Student: The target is a bacterial sulfurtransferase of the TusA family: MSEAPLAVDGELDTFGMCCPMPIYATSQKLKELAAGQVLKVSSDDPGFLKDLPAWCKQTGNPCLRIGEEESGEYVGYVCKQ

The starting antibody Fv is: VH: QVQLQQSRAELARPGASVKMSCKASGYNFTGMMIQWVKQRPGQALEWIGYIMPFYGKSKNNQKFKDKATLTADKSSSTAYMQLSSLTSDDSAVYYCARYFNGLAYWGQGTTLTVSS VL: DIVLTQSPAILSVTPGDSVSLSCRASQSRSNPPHWYQQRSHESPRLLITYNNNLASGIPSRFSGNGSGTDFTLNINSVETEDFGMYFCQQRIGTRLTFGGGTKLEIK

Modelled complex:
Amino acid sequence: MSEAPLAVDGELDTFGMCCPMPIYATSQKLKELAAGQVLKVSSDDPGFLKDLPAWCKQTGNPCLRIGEEESGEYVGYVCKQ
Amino acid sequence: QVQLQQSRAELARPGASVKMSCKASGYNFTGMMIQWVKQRPGQALEWIGYIMPFYGKSKNNQKFKDKATLTADKSSSTAYMQLSSLTSDDSAVYYCARYFNGLAYWGQGTTLTVSS
Amino acid sequence: DIVLTQSPAILSVTPGDSVSLSCRASQSRSNPPHWYQQRSHESPRLLITYNNNLASGIPSRFSGNGSGTDFTLNINSVETEDFGMYFCQQRIGTRLTFGGGTKLEIK
């Protein structure tokens, strides 16, 4: 493991969803978390890499990390504000 | 209510191609991917691939990369699978399904019989 | 690639028996399996999500457990409508993989 794992407080699997559904599901799941908590979101939507950071910037919920895994899925980490 | 209505049974000869359909209703068609699954009589389920209607892009199991072509028509909310160069091994029931925390919604299946 | 091996291939029981169906992954994964039931001449039906969550409308006599590479579907007090095929399924990245299935049949 070349990068230390982030501690997470919740997980959301959006596999099978396409734009805009992964972002919508992320926004709904974040409502269940407290400020400062971290949500791990996985997606197979190619648009997720661009859409999640943009949404995070717009809403003030930091995107701590996002990338494509070796398996081909995308994983993002969002901190609830 | 989510429904996936598949096209009628097909009879084909070896070497031919067939195109079957999966018409979706009861949800936003472009917001969800459609999965395709093969099942030969008395055998296990086999994942073929999926179509992303929003992008018009698909991903296939490597086993089916030259066998199945997955497409979608947004205006009719219909996904399609074309099977080419048919052989008797292609005789099976083919399902479309929608993934949301597992394959929660399935079509009724389309039976393909390939015979000489 | 991950292979899901289900055992036994065929399980013959009398209604009222309690049974366990095995699904073993060839490699450890953090993404837990889903379970499906398929009655004769029907489409598959989702039973269990993420190893141990009962899907909507599924009777509580069904349950799942396990971790790592070894997963189990339990049926307490088999009823006549429970006979049929059972499949486990895992998602690995963007790919879906099914087990070979277990046929539950009347003794």

Where do they meet?

Tutor: Mainly along the target's loop from T14 to P20, with D13, the stretch from D44 to G47 and the S71 to E73 corner nearby. HC and LC mark the antibody's heavy and light chains, each numbered sequentially; unmarked residues are the target's. All structures and binding changes here are computed, not measured.

Student: What does the first trial, HC T30I/LC Y50S, do?

Tutor: It underperforms badly in silico. HC I30, like the threonine, only grazes the target, while LC S50 in CDR-L2 loses the tyrosine's hydrogen bond to D13. Serine is probably too short to reach, though the paired substitutions share the blame.

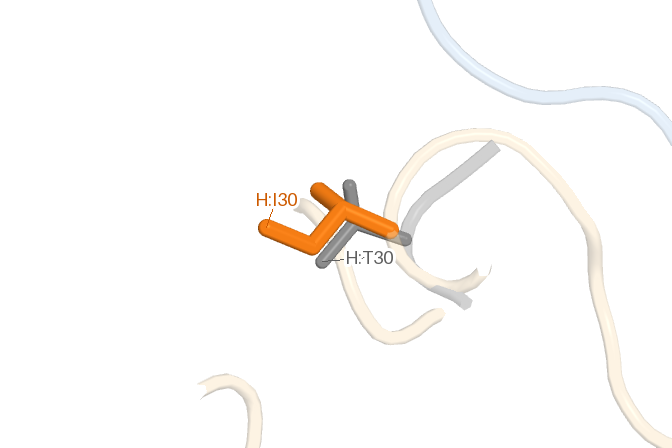
HC T30I, with no target residue near enough to draw; close-ups show old side chains in gray, new ones in orange and target residues in blue. Each close-up shows one of several predicted models, with close polar atoms joined by dashes; the discussion ignores those that don't recur across predictions.

Student: And HC Y99D, in CDR-H3?

Tutor: The calculation strongly disfavors it. The tyrosine rests against F15, but the aspartate variant yields no reliable model of the complex, so its contacts are unknown.

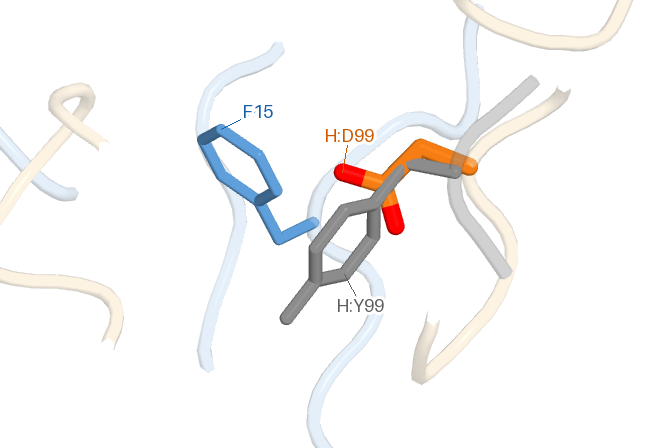
HC Y99D with target F15.

Student: What about LC G93I/L96K, in CDR-L3?

Tutor: The predicted effect is negative. LC L96 lies against F15, whereas lysine finds no lasting partner, and LC I93 merely brushes S71. LC N31 gains a hydrogen bond to E73, but HC contacts with C18, P46 and G47 drop away. A charge may suit the F15 ring poorly.

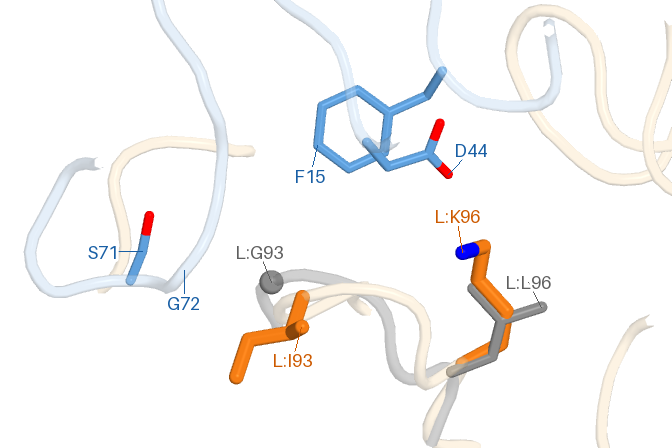
LC G93I/L96K with target F15, D44, S71 and G72, the old binder laid onto the new pose.

Student: And LC T94I, in the same loop?

Tutor: It is level by the score. Threonine touches E73 and isoleucine touches F15 instead, apparently an even trade. The starting design remains the incumbent.

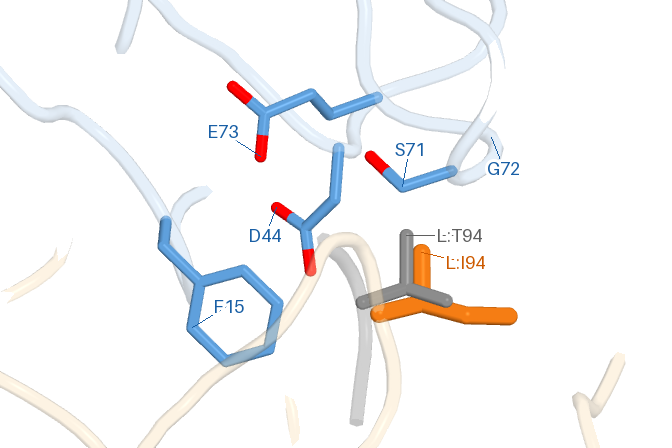
LC T94I with target F15, D44, S71, G72 and E73.

Student: How does HC F54V/Y55F fare in CDR-H2?

Tutor: It is expected to be a much weaker binder. HC Y55 hydrogen-bonds to D45 and the G47 backbone and leans on D45 and P46. Phenylalanine, lacking the hydroxyl, hardly reaches D45. Position 54 also swaps C19 for C18, so the missing hydroxyl is a likely cause but not an isolated one.

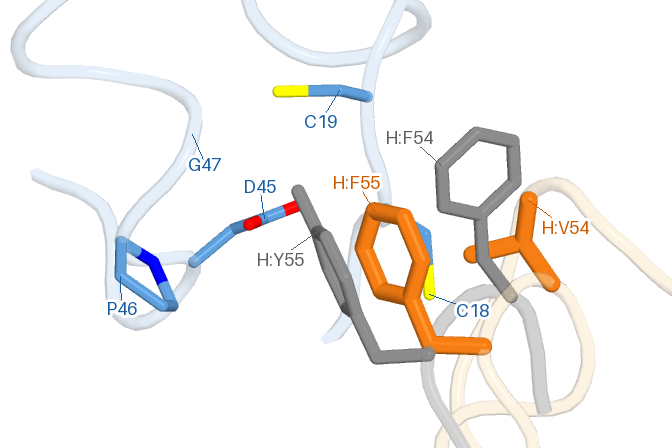
HC F54V/Y55F with target C18, C19, D45, P46 and G47.

Student: What happens with HC M33S, in CDR-H1?

Tutor: It outperforms the incumbent in silico and replaces it. Serine keeps the backbone hydrogen bond to G16 and gives up methionine's contacts with C18 and D44. HC Y50 now touches F15 and hydrogen-bonds to D44, and LC T94 moves from E73 to F15. The smaller side chain may let its neighbors settle closer.

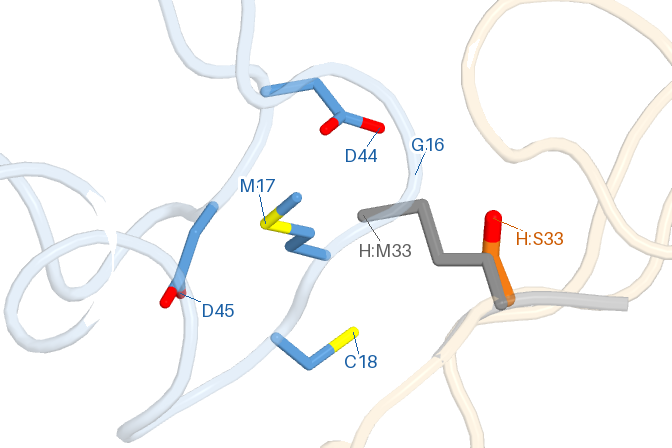
HC M33S with target G16, M17, C18, D44 and D45.

Student: On that background, what about HC Y99D/F100N?

Tutor: The calculation favors it, and both substitutions are carried forward. The rings' close contacts with F15 and M17 go: HC D99 sits against G16, near the like-charged D44, and HC N100 only skims the target. HC Y50 loses its new contacts and LC R91 its salt bridge to D13. However, HC N101 now nestles against D13 and hydrogen-bonds to its backbone, and HC M52 reaches D44.

Student: But HC Y99D underperforms on its own.

Tutor: Yes, in the starting design. Here it has HC S33 and HC N100 for company, which may let CDR-H3 sit differently. We cannot tell which neighbor matters.

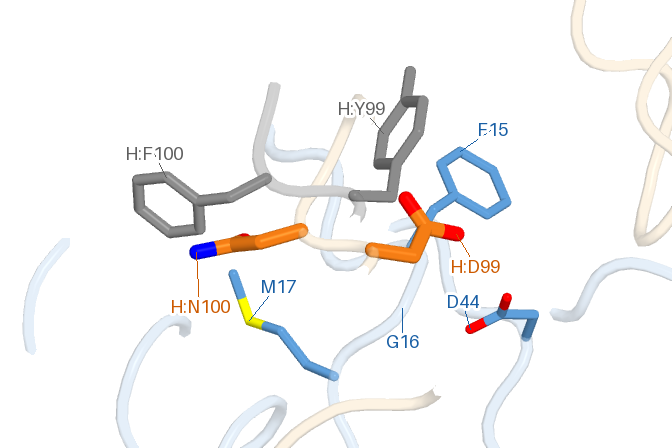
HC Y99D/F100N with target F15, G16, M17 and D44.

Student: Next is HC T30Q/LC G93S.

Tutor: That is far inferior by the score. HC Q30 stays at the fringe near C18. LC S93 fits against S71, G72 and E73 and hydrogen-bonds to the backbone there, where glycine makes only glancing contact. These added contacts do not explain the loss.

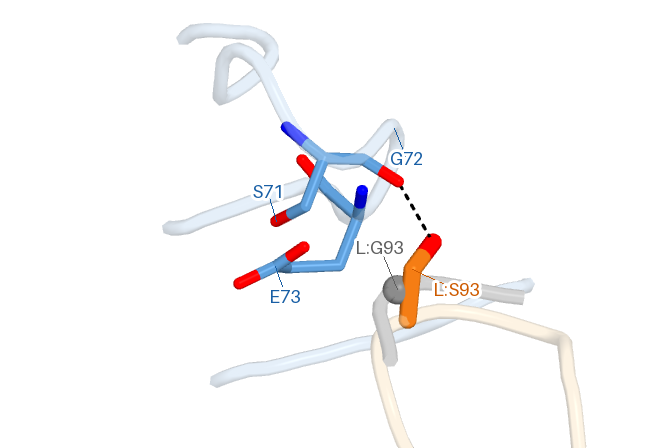
LC G93S with target S71, G72 and E73.

Student: And HC N100D/N101Q?

Tutor: The predicted effect is strongly negative. HC N101 lies along D13 and T14 and hydrogen-bonds to the backbone of D13 and F15. Glutamine, one carbon longer, keeps only the bond to D13, which suggests that reach matters. HC D100 scarcely touches M17, though its charge could also be unwelcome at this acidic site.

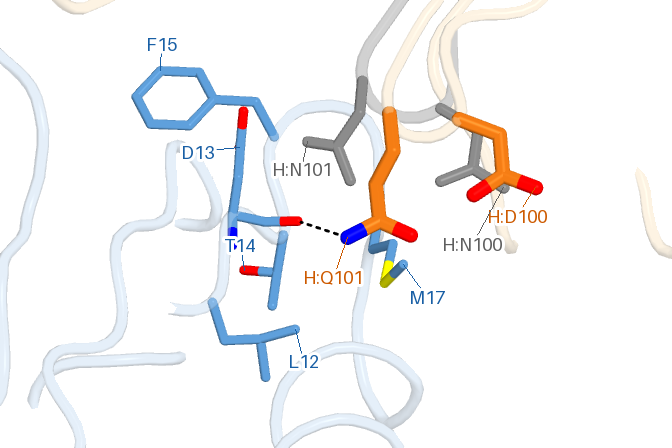
HC N100D/N101Q with target L12, D13, T14, F15 and M17.

Student: What does HC G31F/M32F do in CDR-H1?

Tutor: It is expected to be a stronger binder and becomes the incumbent. HC F31 retains the backbone hydrogen bond to C18 and adds a ring against P20 and M21, while HC F32 takes over methionine's contact with M17. Covering more nonpolar surface plausibly helps, but neither substitution can take sole credit.

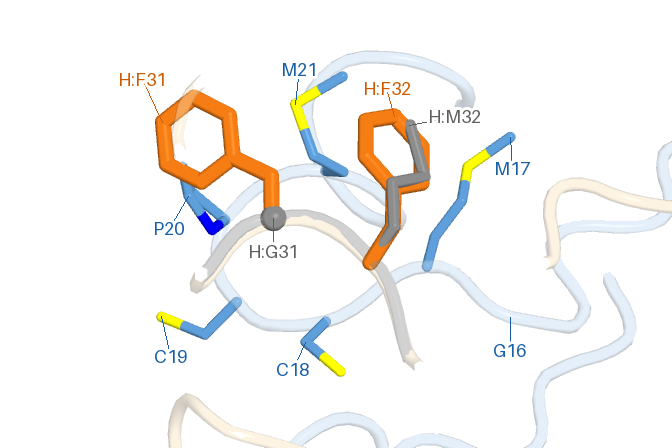
HC G31F/M32F with target G16 through M21.

Student: How about HC K57W/LC Y50S?

Tutor: It underperforms in silico. Tryptophan in CDR-H2 makes fuller contact with P46 than lysine does, but LC S50 again forfeits the hydrogen bond to D13, and HC N101 slips off T14. Both trials with this serine lose ground, which points toward the tyrosine without isolating it.

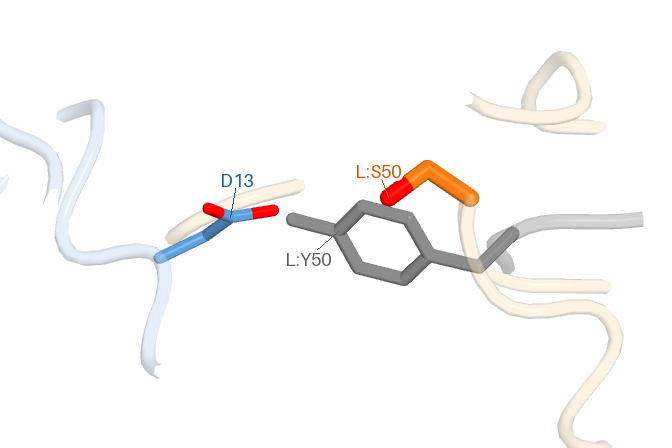
LC Y50S with target D13.

Student: And LC G93R alone?

Tutor: It is heavily disfavored by the calculation, even though arginine touches S71 and hydrogen-bonds to its backbone. Isoleucine, serine and arginine here all appear in losing designs, and this trial isolates the position. Perhaps CDR-L3 needs glycine's backbone freedom, which contacts would not reveal.

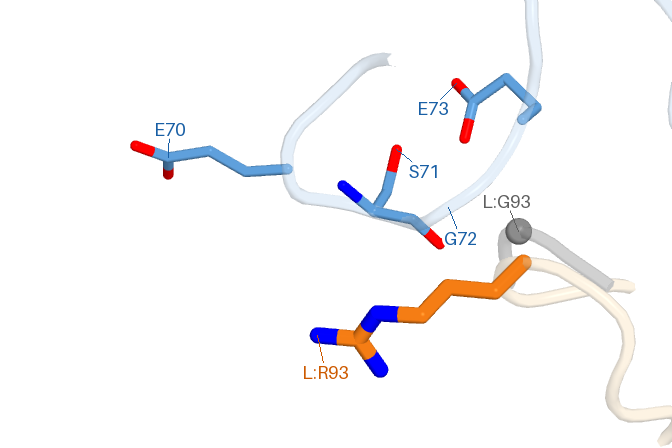
LC G93R with target E70, S71, G72 and E73.

Student: What comes of HC Y55H/LC N31E?

Tutor: It is inferior by the score. Histidine keeps the hydrogen bond to D45 and the contact with P46, but not the bond to G47, and HC M52 shifts from P46 to D45. In CDR-L1, glutamate replaces a lightly engaged asparagine and brings a negative charge close to D13. The shorter ring, the repulsion or both could be responsible.

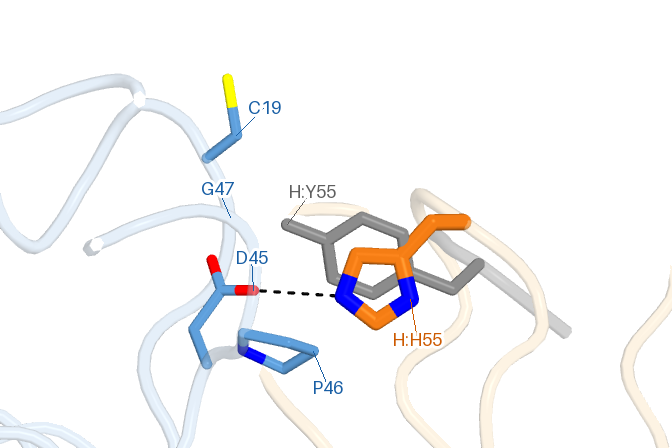
HC Y55H with target C19, D45, P46 and G47.

Student: And HC F31N/LC R29K?

Tutor: The predicted effect is about neutral, so the incumbent stays. HC N31 keeps the C18 backbone bond and the M21 contact but leaves P20. LC K29 loses arginine's faint touch on S71, and LC N31 gains a hydrogen bond to D13. A ring at HC 31 seems dispensable, at least in this pairing.

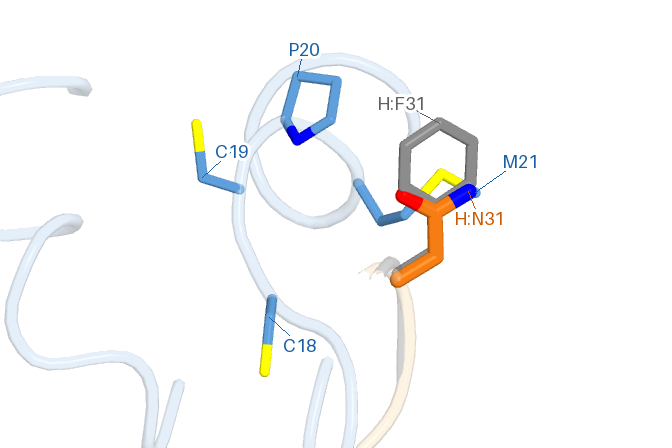
HC F31N with target C18, C19, P20 and M21.

Student: What about HC F32Y?

Tutor: It ties with the incumbent in silico and is not adopted. Tyrosine keeps M17 and also reaches M21, so there seems to be room for the hydroxyl but little reward.

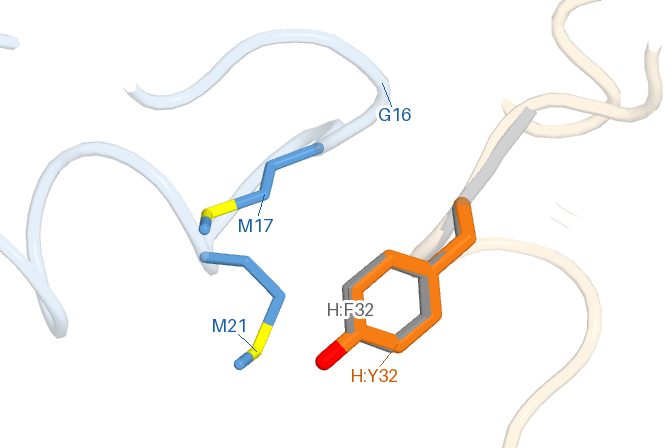
HC F32Y with target G16, M17 and M21.

Student: And HC F32W/N100L?

Tutor: That is expected to be a far weaker binder. Tryptophan touches M17 and M21, and leucine presses on M17, but HC N101 loses T14 and its hydrogen bonding to the F15 backbone. Crowding around M17 may pull CDR-H3 away from the target's loop.

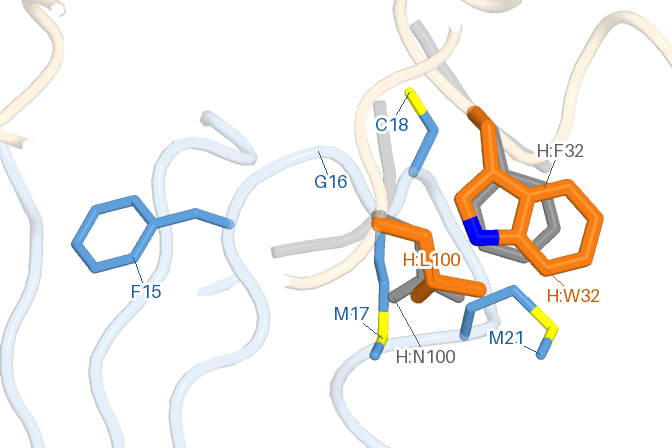
HC F32W/N100L with target F15, G16, M17, C18 and M21.

Student: What does HC F31Y do?

Tutor: The calculation has no real preference, and phenylalanine stays. Tyrosine makes the same C18 backbone bond and covers P20 and M21 likewise, its hydroxyl adding no evident contact.

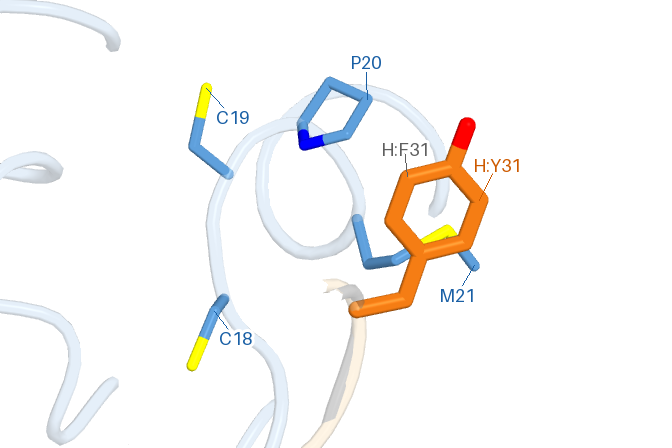
HC F31Y with target C18, C19, P20 and M21.

Student: Which design is best overall?

Tutor: The one carrying HC G31F/M32F/M33S/Y99D/F100N with the LC unchanged. It is far superior to the start by the score, and its interface is modelled with confidence: VH: QVQLQQSRAELARPGASVKMSCKASGYNFTFFSIQWVKQRPGQALEWIGYIMPFYGKSKNNQKFKDKATLTADKSSSTAYMQLSSLTSDDSAVYYCARDNNGLAYWGQGTTLTVSS VL: DIVLTQSPAILSVTPGDSVSLSCRASQSRSNPPHWYQQRSHESPRLLITYNNNLASGIPSRFSGNGSGTDFTLNINSVETEDFGMYFCQQRIGTRLTFGGGTKLEIK

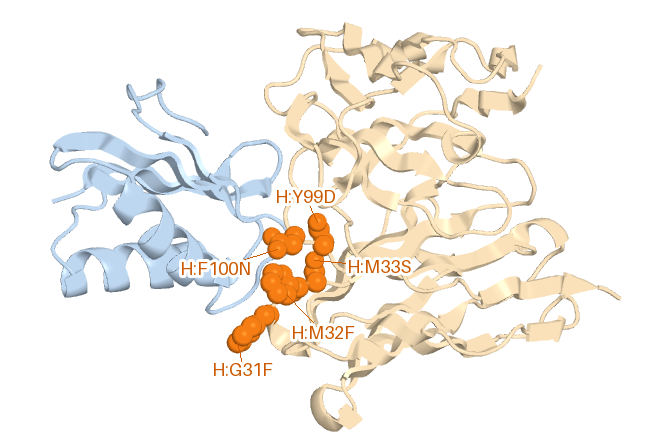
The whole final complex, with the target pale blue, the binder pale orange and side chains that differ from the start as orange spheres.

Student: So what does this target want from a binder?

Tutor: The predictions favor gripping the backbone from D13 to C18, through HC 31, a small serine at HC 33 and asparagine at HC 101. They favor phenylalanine or tyrosine at HC 32 against M17, and a side chain at HC 31 that reaches M21. HC D99 and HC N100 are favored together, alongside HC S33.

Around that core, the preferred designs keep tyrosines at HC 55, for D45 and G47, and LC 50, for D13. They also keep nonpolar HC M52 and HC F54 against the cysteines, and LC R91 against F15.

The calculations argue against replacing LC G93. Less certainly, because the substitutions come in pairs, they discourage lengthening HC N101, crowding M17, and placing lysine by F15 or glutamate by D13. Extra contacts alone do not ensure stronger predicted binding.